Swapping side chains on a nanobody against a ferredoxin-domain protein

The starting design is a 124-residue nanobody that sits against the C-terminal end and nearby loops of its target, a (2Fe-2S) ferredoxin domain-containing protein from a Candidatus Woesearchaeota archaeon. All structures and binding effects here are computed, not measured.

Target: MQQISTKPLKHILVCTNERPHGKECCSNVQGYEIFRELKDWVKANGLASSVWVTRTGCLGFCNNVGATVVIYPGQLWLREVKKDEIEKIKSLVLESVKQTL

Starting nanobody: QVQLQQSGGGLVQAGGSLRLSCAASGRSISNDVVGWFRQAPGKEREFVGGILWKIGLTTYADSVRGRFTISRDDAKATVYLQMNSLKPEDTAVYYCATRKLINRRPDPSAYPIWGQGTQVTVSS

The two are predicted to dock like this:
Amino acid sequence: MQQISTKPLKHILVCTNERPHGKECCSNVQGYEIFRELKDWVKANGLASSVWVTRTGCLGFCNNVGATVVIYPGQLWLREVKKDEIEKIKSLVLESVKQTL
Amino acid sequence: QVQLQQSGGGLVQAGGSLRLSCAASGRSISNDVVGWFRQAPGKEREFVGGILWKIGLTTYADSVRGRFTISRDDAKATVYLQMNSLKPEDTAVYYCATRKLINRRPDPSAYPIWGQGTQVTVSS
């Protein structure tokens, strides 16, 4: 195996997990929509080389209130993230990008 | 290759204003970071501020925050440094430079392309 030397400034992991029969999962609380909006925003703003957005399976905090999002580096674990809170995540990312200007 | 042509320097009294220009040619800089630096005699080159061209996101060194503003004009491929409330301490040769966005804190060695420099002199 070989180590990849390319690393992002920020890596946003968005749970989009699906489960059958009404069980709590991030797909039931707009996890995929949150992932898609963040991914599209990163691409539209020329940030894709530095800010990576990845959909995941269960991160261990699936619930009926909101999605689980994790941001690296710094291990910022966010549960119950709703679609209208995406702007807070974008602001966090932009502050990090400013530090590299 | 990108070439950066600077203009707009000169002599100004303390409290005055001056606008520096940095015009790019050769290739598009729409995906670049443009940085402004300055170097006073006998001192190391210091960061003044920067802009991520595509979205206009800016940052500034603490010593100039609130007094200096970076902007750009897409049609002219030109970055401006508007310097207000100038002090004698702002006297230096000012440089613009360009690079790609990188995933780490930059230093001047991260900039492959530099403008020729513009003298700014602030008299008391």

Numbering runs sequentially along each chain, without an antibody scheme. Binder V33 (CDR1), F47 (framework) and L52, L57 and T59 (CDR2) surround the target's last residue, L101. Binder L57 also lies against the preceding helix, while K54 and I55 meet target N45. CDR3 reaches from target T100 across to S50 and K7. The binder has its own L101, in CDR3.

Each trial makes swaps in the parent, the best binder design so far.

Trial 1. What do V33F, R99S, I102L and P106Y do? V33 contacts target L101, R99 hydrogen-bonds to target T100's backbone, I102 grazes target S50 and T100, and P106 rests on target T100.

Prediction: Binding diminishes, and the parent stays. No reliable pose emerges, so crowding or a lost hydrogen bond is only a guess.

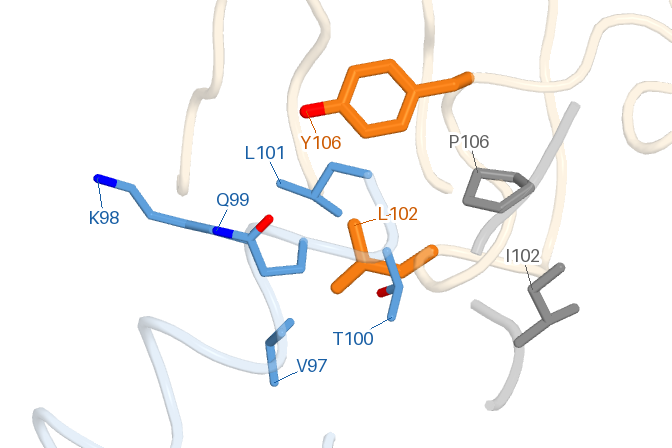
I102L and P106Y on the parent's pose near target V97 to L101, with old side chains gray, new ones orange and target residues blue. The close-ups each come from a single predicted structure, whose polar contacts are dashed; a bond that most other predictions lack is treated as absent in the text.

Trial 2. How about L101H, I102V, R104K and Y111F? Binder L101 lies against target S50 and V97. I102 grazes target S50 and T100, R104 target T100, and Y111 target L101.

Prediction: This set diminishes binding and is dropped. H101 trades the leucine's packing for a hydrogen bond to target T100, F111 loses steady contact, and binder N103 leaves target P8. Histidine may be too polar for this partly greasy patch.

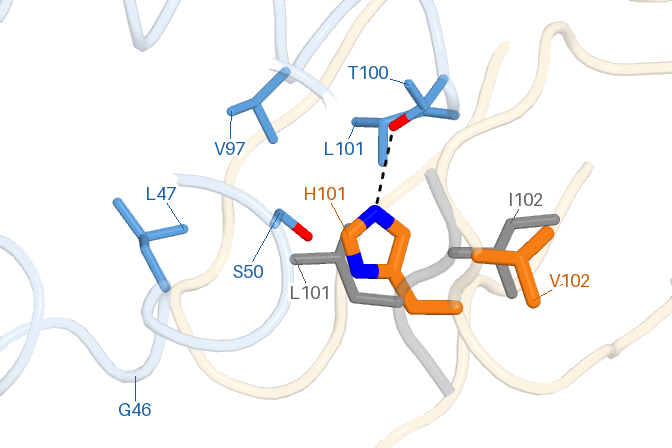
L101H and I102V beside target S50, V97 and T100.

Trial 3. What follows from L52N, L57V, R104K and P106I? Both leucines contact target L101, with L57 also covering target L94, V97 and K98. R104 brushes target T100, where P106 rests.

Prediction: Binding diminishes sharply, so the parent stands. The variant cannot be placed with confidence, but polar asparagine and shorter valine plausibly erode the hydrophobic surface of CDR2.

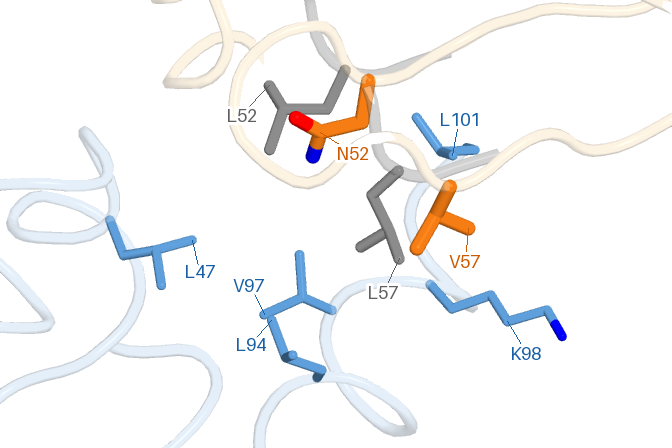
L57V and L52N near target L94, V97, K98 and L101.

Trial 4. What happens with I102A and P106V? I102 skims target S50 and T100, and P106 sits against target T100.

Prediction: The pair boosts binding and is carried forward. The backbone of A102 hydrogen-bonds to target T100, while V106 has no steady contact. Shedding bulk and a rigid proline may let CDR3 settle differently, though neither swap is tested alone.

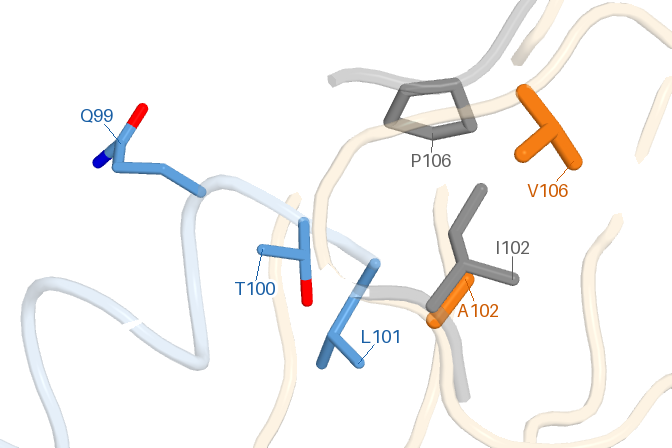
I102A and P106V beside target Q99, T100 and L101.

Trial 5. How do L52W, K54Y, T58E and N103L fare? L52 meets target L101, K54 meets target N45, and T58 grazes target K98 and L101. N103 contacts target L9 and hydrogen-bonds to target S50 and K7's backbone.

Prediction: They greatly diminish binding and are discarded. There is no dependable pose to inspect. Leucine's side chain cannot make asparagine's hydrogen bonds, and tryptophan may crowd target L101.

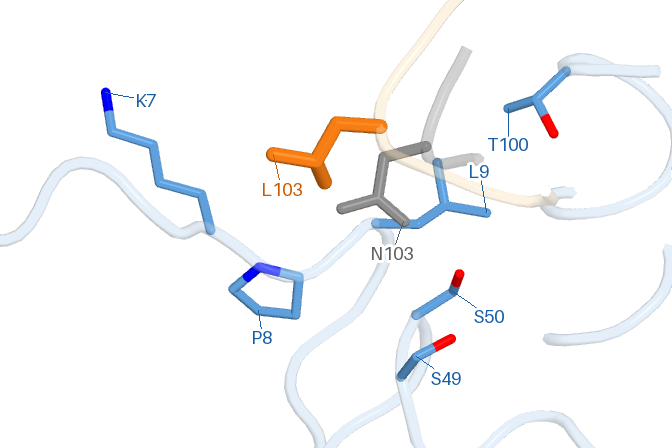
N103L near target K7, L9 and S50.

Trial 6. What about K54R and R99K, both keeping their charge? K54 leans on target N45, and R99 hydrogen-bonds to target T100's backbone.

Prediction: Binding gets a boost, making this the parent. R54 adds a hydrogen bond to target A44's backbone, and K99 keeps the bond to target T100. Binder R104 takes over from N103 in bonding to target K7's backbone and settles against target P8 and L9. Binder A102 loses its hydrogen bond and L52 its packing. The gain may reflect this wider rearrangement.

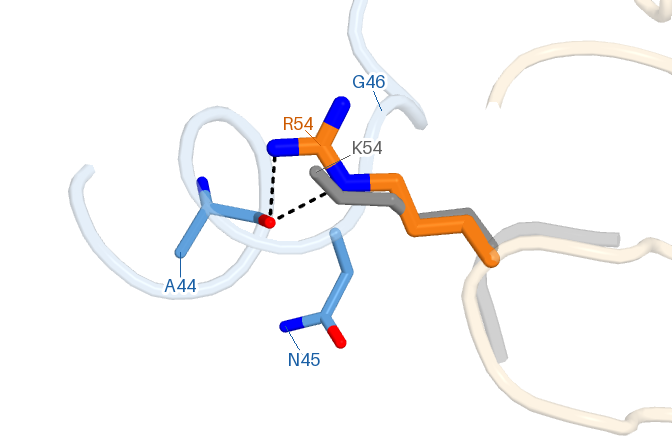
K54R beside target A44, N45 and G46.

Trial 7. Where do I55Y, L57I, T58N and R104Y lead? I55 contacts target N45, L57 covers target L94, V97 and K98, and T58 skims target K98 and L101. R104 hydrogen-bonds to the target backbone at K7 and S49 and lies along target P8, L9 and T100.

Prediction: Binding is much diminished, and the parent remains. No trustworthy pose results. Tyrosine probably cannot reproduce arginine's bonding, though the other swaps may contribute.

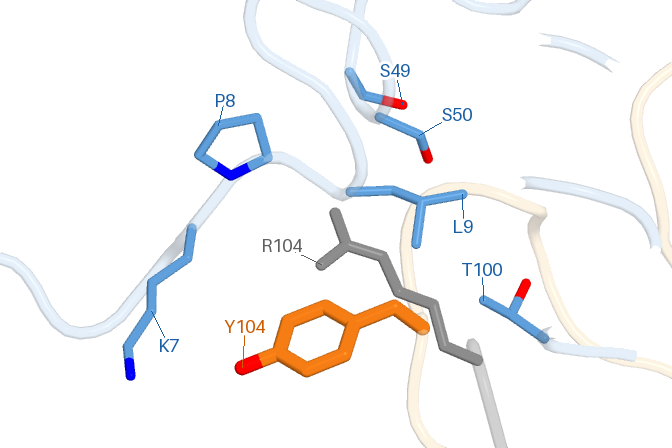
R104Y among target K7, P8, L9 and S49.

Trial 8. What comes of R54K, N103T, R104Y and Y111V? R54 engages target A44 and N45, and R104 bridges target K7 and S49. N103 only brushes target T100, and Y111 target L101.

Prediction: These swaps strongly diminish binding and are left behind. The pose is uncertain, but R104Y, shared with the previous trial, is a natural suspect.

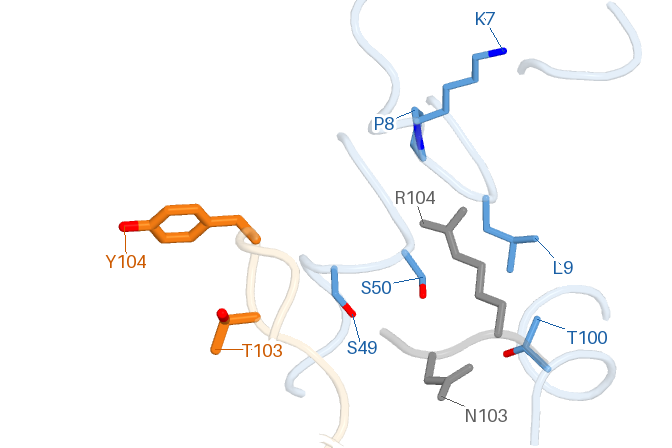
R104Y and N103T on the parent's pose near target K7, S49 and T100.

Trial 9. What do I55L and R104E change? I55 rests on target N45, while R104 bonds to target K7 and S49.

Prediction: Binding diminishes steeply, and neither swap is kept. L55 keeps target N45 and adds L47, but E104 merely grazes target T100, against which binder V106 no longer packs. Glutamate's side chain cannot donate hydrogen bonds to backbone carbonyls, which likely outweighs the added contact.

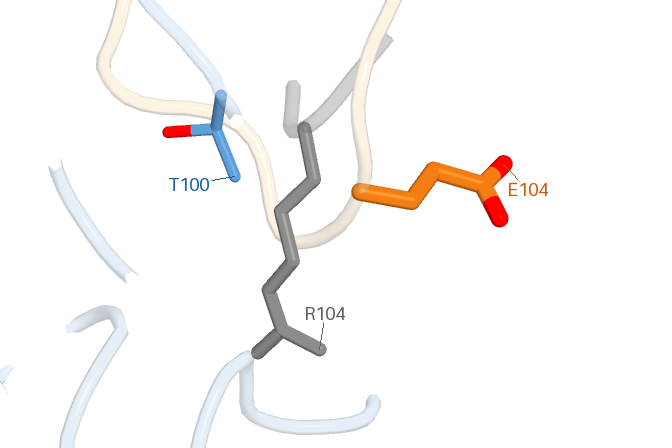
R104E near target T100, with the parent overlaid on the variant's pose.

Trial 10. How do T58S, R104K, R105K and V106I play out? T58 grazes target K98 and L101, and R104 spans target K7 and S49. R105 brushes target T100, where V106 sits.

Prediction: Though conservative, the swaps greatly diminish binding, so the parent holds. K104 bonds to target P8's backbone in place of arginine's network. S58 and K105 make only glancing contacts, and I106 has no steady one. Lysine's charge may be insufficient without arginine's broad, flat tip.

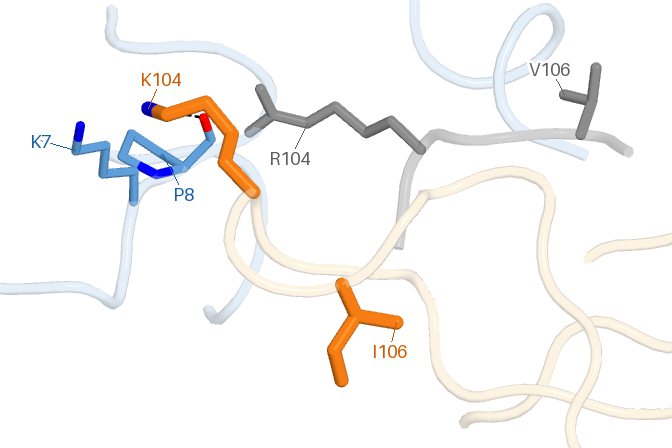
R104K and V106I near target K7 and P8, with the parent overlaid.

Trial 11. What is the effect of K99Q and Y111S? K99 hydrogen-bonds to target T100's backbone, and Y111 skims target L101.

Prediction: The pair diminishes binding severely and is dropped. Without a reliable pose the cause is unsettled. Position 99 may need a positive charge near the target's chain end, or the tyrosine may support CDR3.

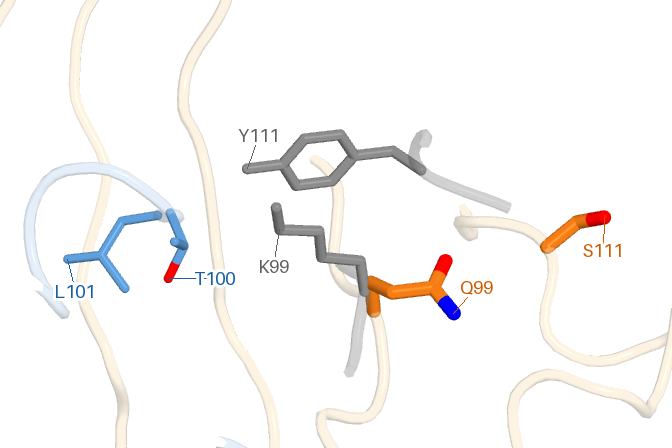
K99Q and Y111S on the parent's pose beside target T100 and L101.

Trial 12. What results from W53V, R54K, L101F and D107E? W53 and D107 have no steady target contact, R54 engages target A44 and N45, and binder L101 now rests on target L47.

Prediction: Together they boost binding, giving a new parent. F101 covers target L47, S50 and V97, K54 contacts target N45 and G46, and binder L52 regains target L101. V53 and E107 make no steady contact. Hydrogen bonds to target A44 and S49 disappear, so fuller packing by phenylalanine is a plausible explanation, though that swap is not isolated.

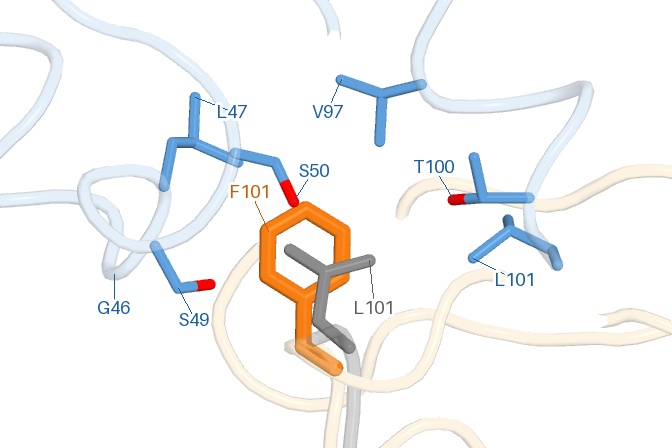
Binder L101F among target L47, S50 and V97.

Trial 13. How does binding respond to V33A, L57I, T59S and R104K? V33, L57 and T59 flank target L101, and L57 also covers target L94, V97 and K98. R104 bonds to target K7 and contacts target L9 and T100.

Prediction: It diminishes greatly, and the parent stays. A33 scarcely reaches target L101, I57 keeps only target L94 and K98, and K104 only target L9. S59 adds target K98, and other contacts shift. Looser packing and the missing hydrogen bond probably both matter.

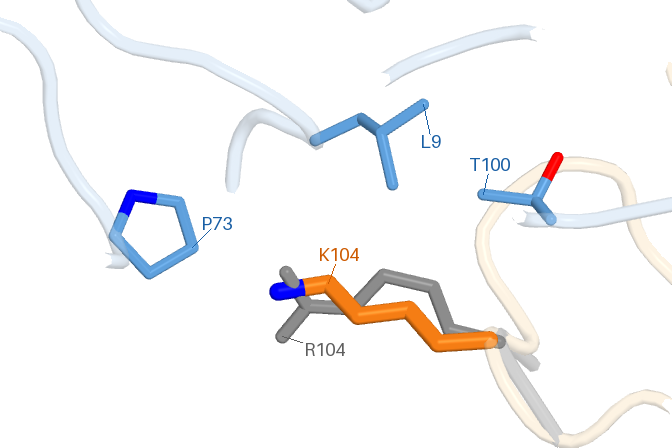
R104K near target L9, P73 and T100, with the parent overlaid.

Trial 14. What about V33M and R104F? V33 touches target L101, and R104 engages target K7, L9 and T100.

Prediction: Binding is sharply diminished, and both swaps are discarded. No clear pose emerges. Phenylalanine's ring cannot supply arginine's hydrogen bond, and methionine may be too long beside target L101.

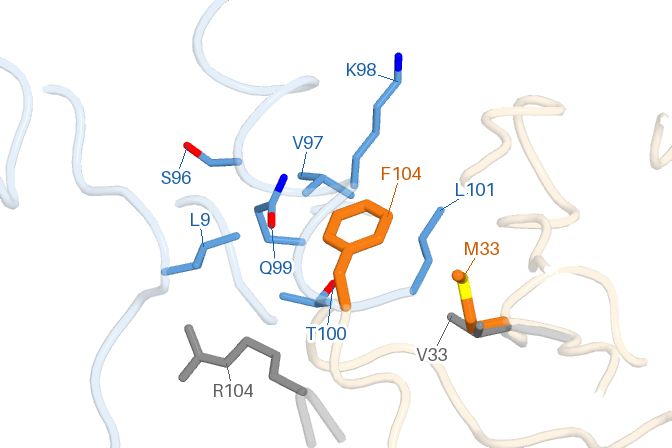
R104F and V33M on the parent's pose near target L9, T100 and L101.

Trial 15. What happens with T58W and F101T? T58 grazes target K98 and L101, while F101 covers target L47, S50 and V97.

Prediction: These diminish binding by a wide margin, leaving the parent in place. W58 remains peripheral, T101 only brushes target G46, and binder L52 and L57 lose their packing against target L101. Threonine seems too small and polar to fill the ring's space.

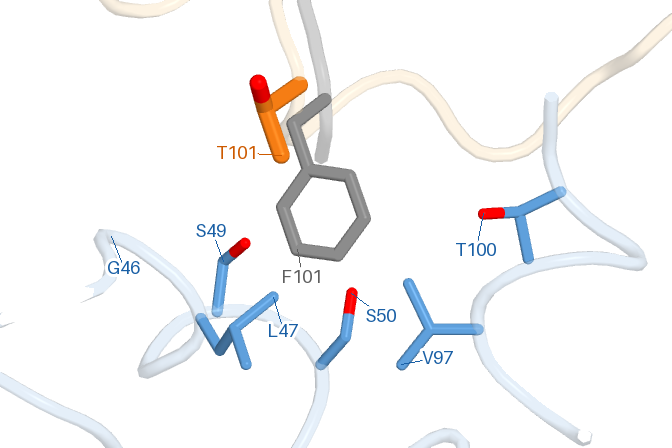
F101T near target G46, L47, S50 and V97.

Trial 16. How do T59F and F101L fare? T59 contacts target L101, and F101 lies across target L47, S50 and V97.

Prediction: Binding diminishes heavily, with no dependable pose, and the parent is retained. Earlier parents tolerate leucine at binder position 101, so crowding by F59 may add to any packing lost there.

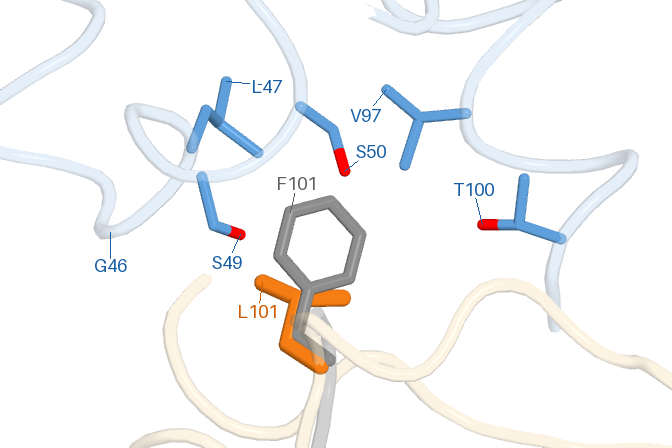
F101L on the parent's pose near target L47, S50 and V97.

The best design comes from trial 12 and carries W53V, R99K, L101F, I102A, P106V and D107E. Its interface is confidently modelled, and it is predicted to bind far better than the start.

Final nanobody: QVQLQQSGGGLVQAGGSLRLSCAASGRSISNDVVGWFRQAPGKEREFVGGILVKIGLTTYADSVRGRFTISRDDAKATVYLQMNSLKPEDTAVYYCATKKFANRRVEPSAYPIWGQGTQVTVSS

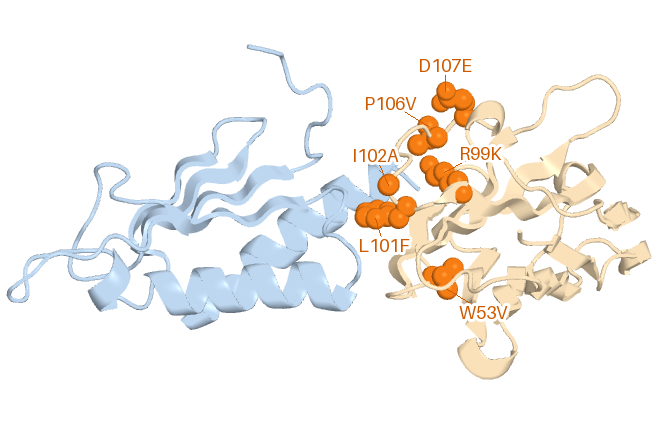
The final complex, with the target pale blue, the binder pale orange and side chains that differ from the start as orange spheres.

Against this target, the predictions favor a snug, mostly hydrophobic cradle for target L101, built from binder V33, F47, L52, L57 and T59, with L57 extending along the adjoining helix. At the edge, binder I55 and a lysine or arginine at 54 meet target N45. In CDR3 they favor lysine at 99 for target T100's backbone, phenylalanine at 101 for target L47, S50 and V97, compact residues at 102 and 106, and arginine at 104 for target K7's backbone.

They argue against resizing the cradle's side chains, neutralizing binder position 99, making binder position 101 polar, or replacing R104, even with lysine. Because every trial combines swaps, these preferences are inferences, with the arginine at 104 the most often tested.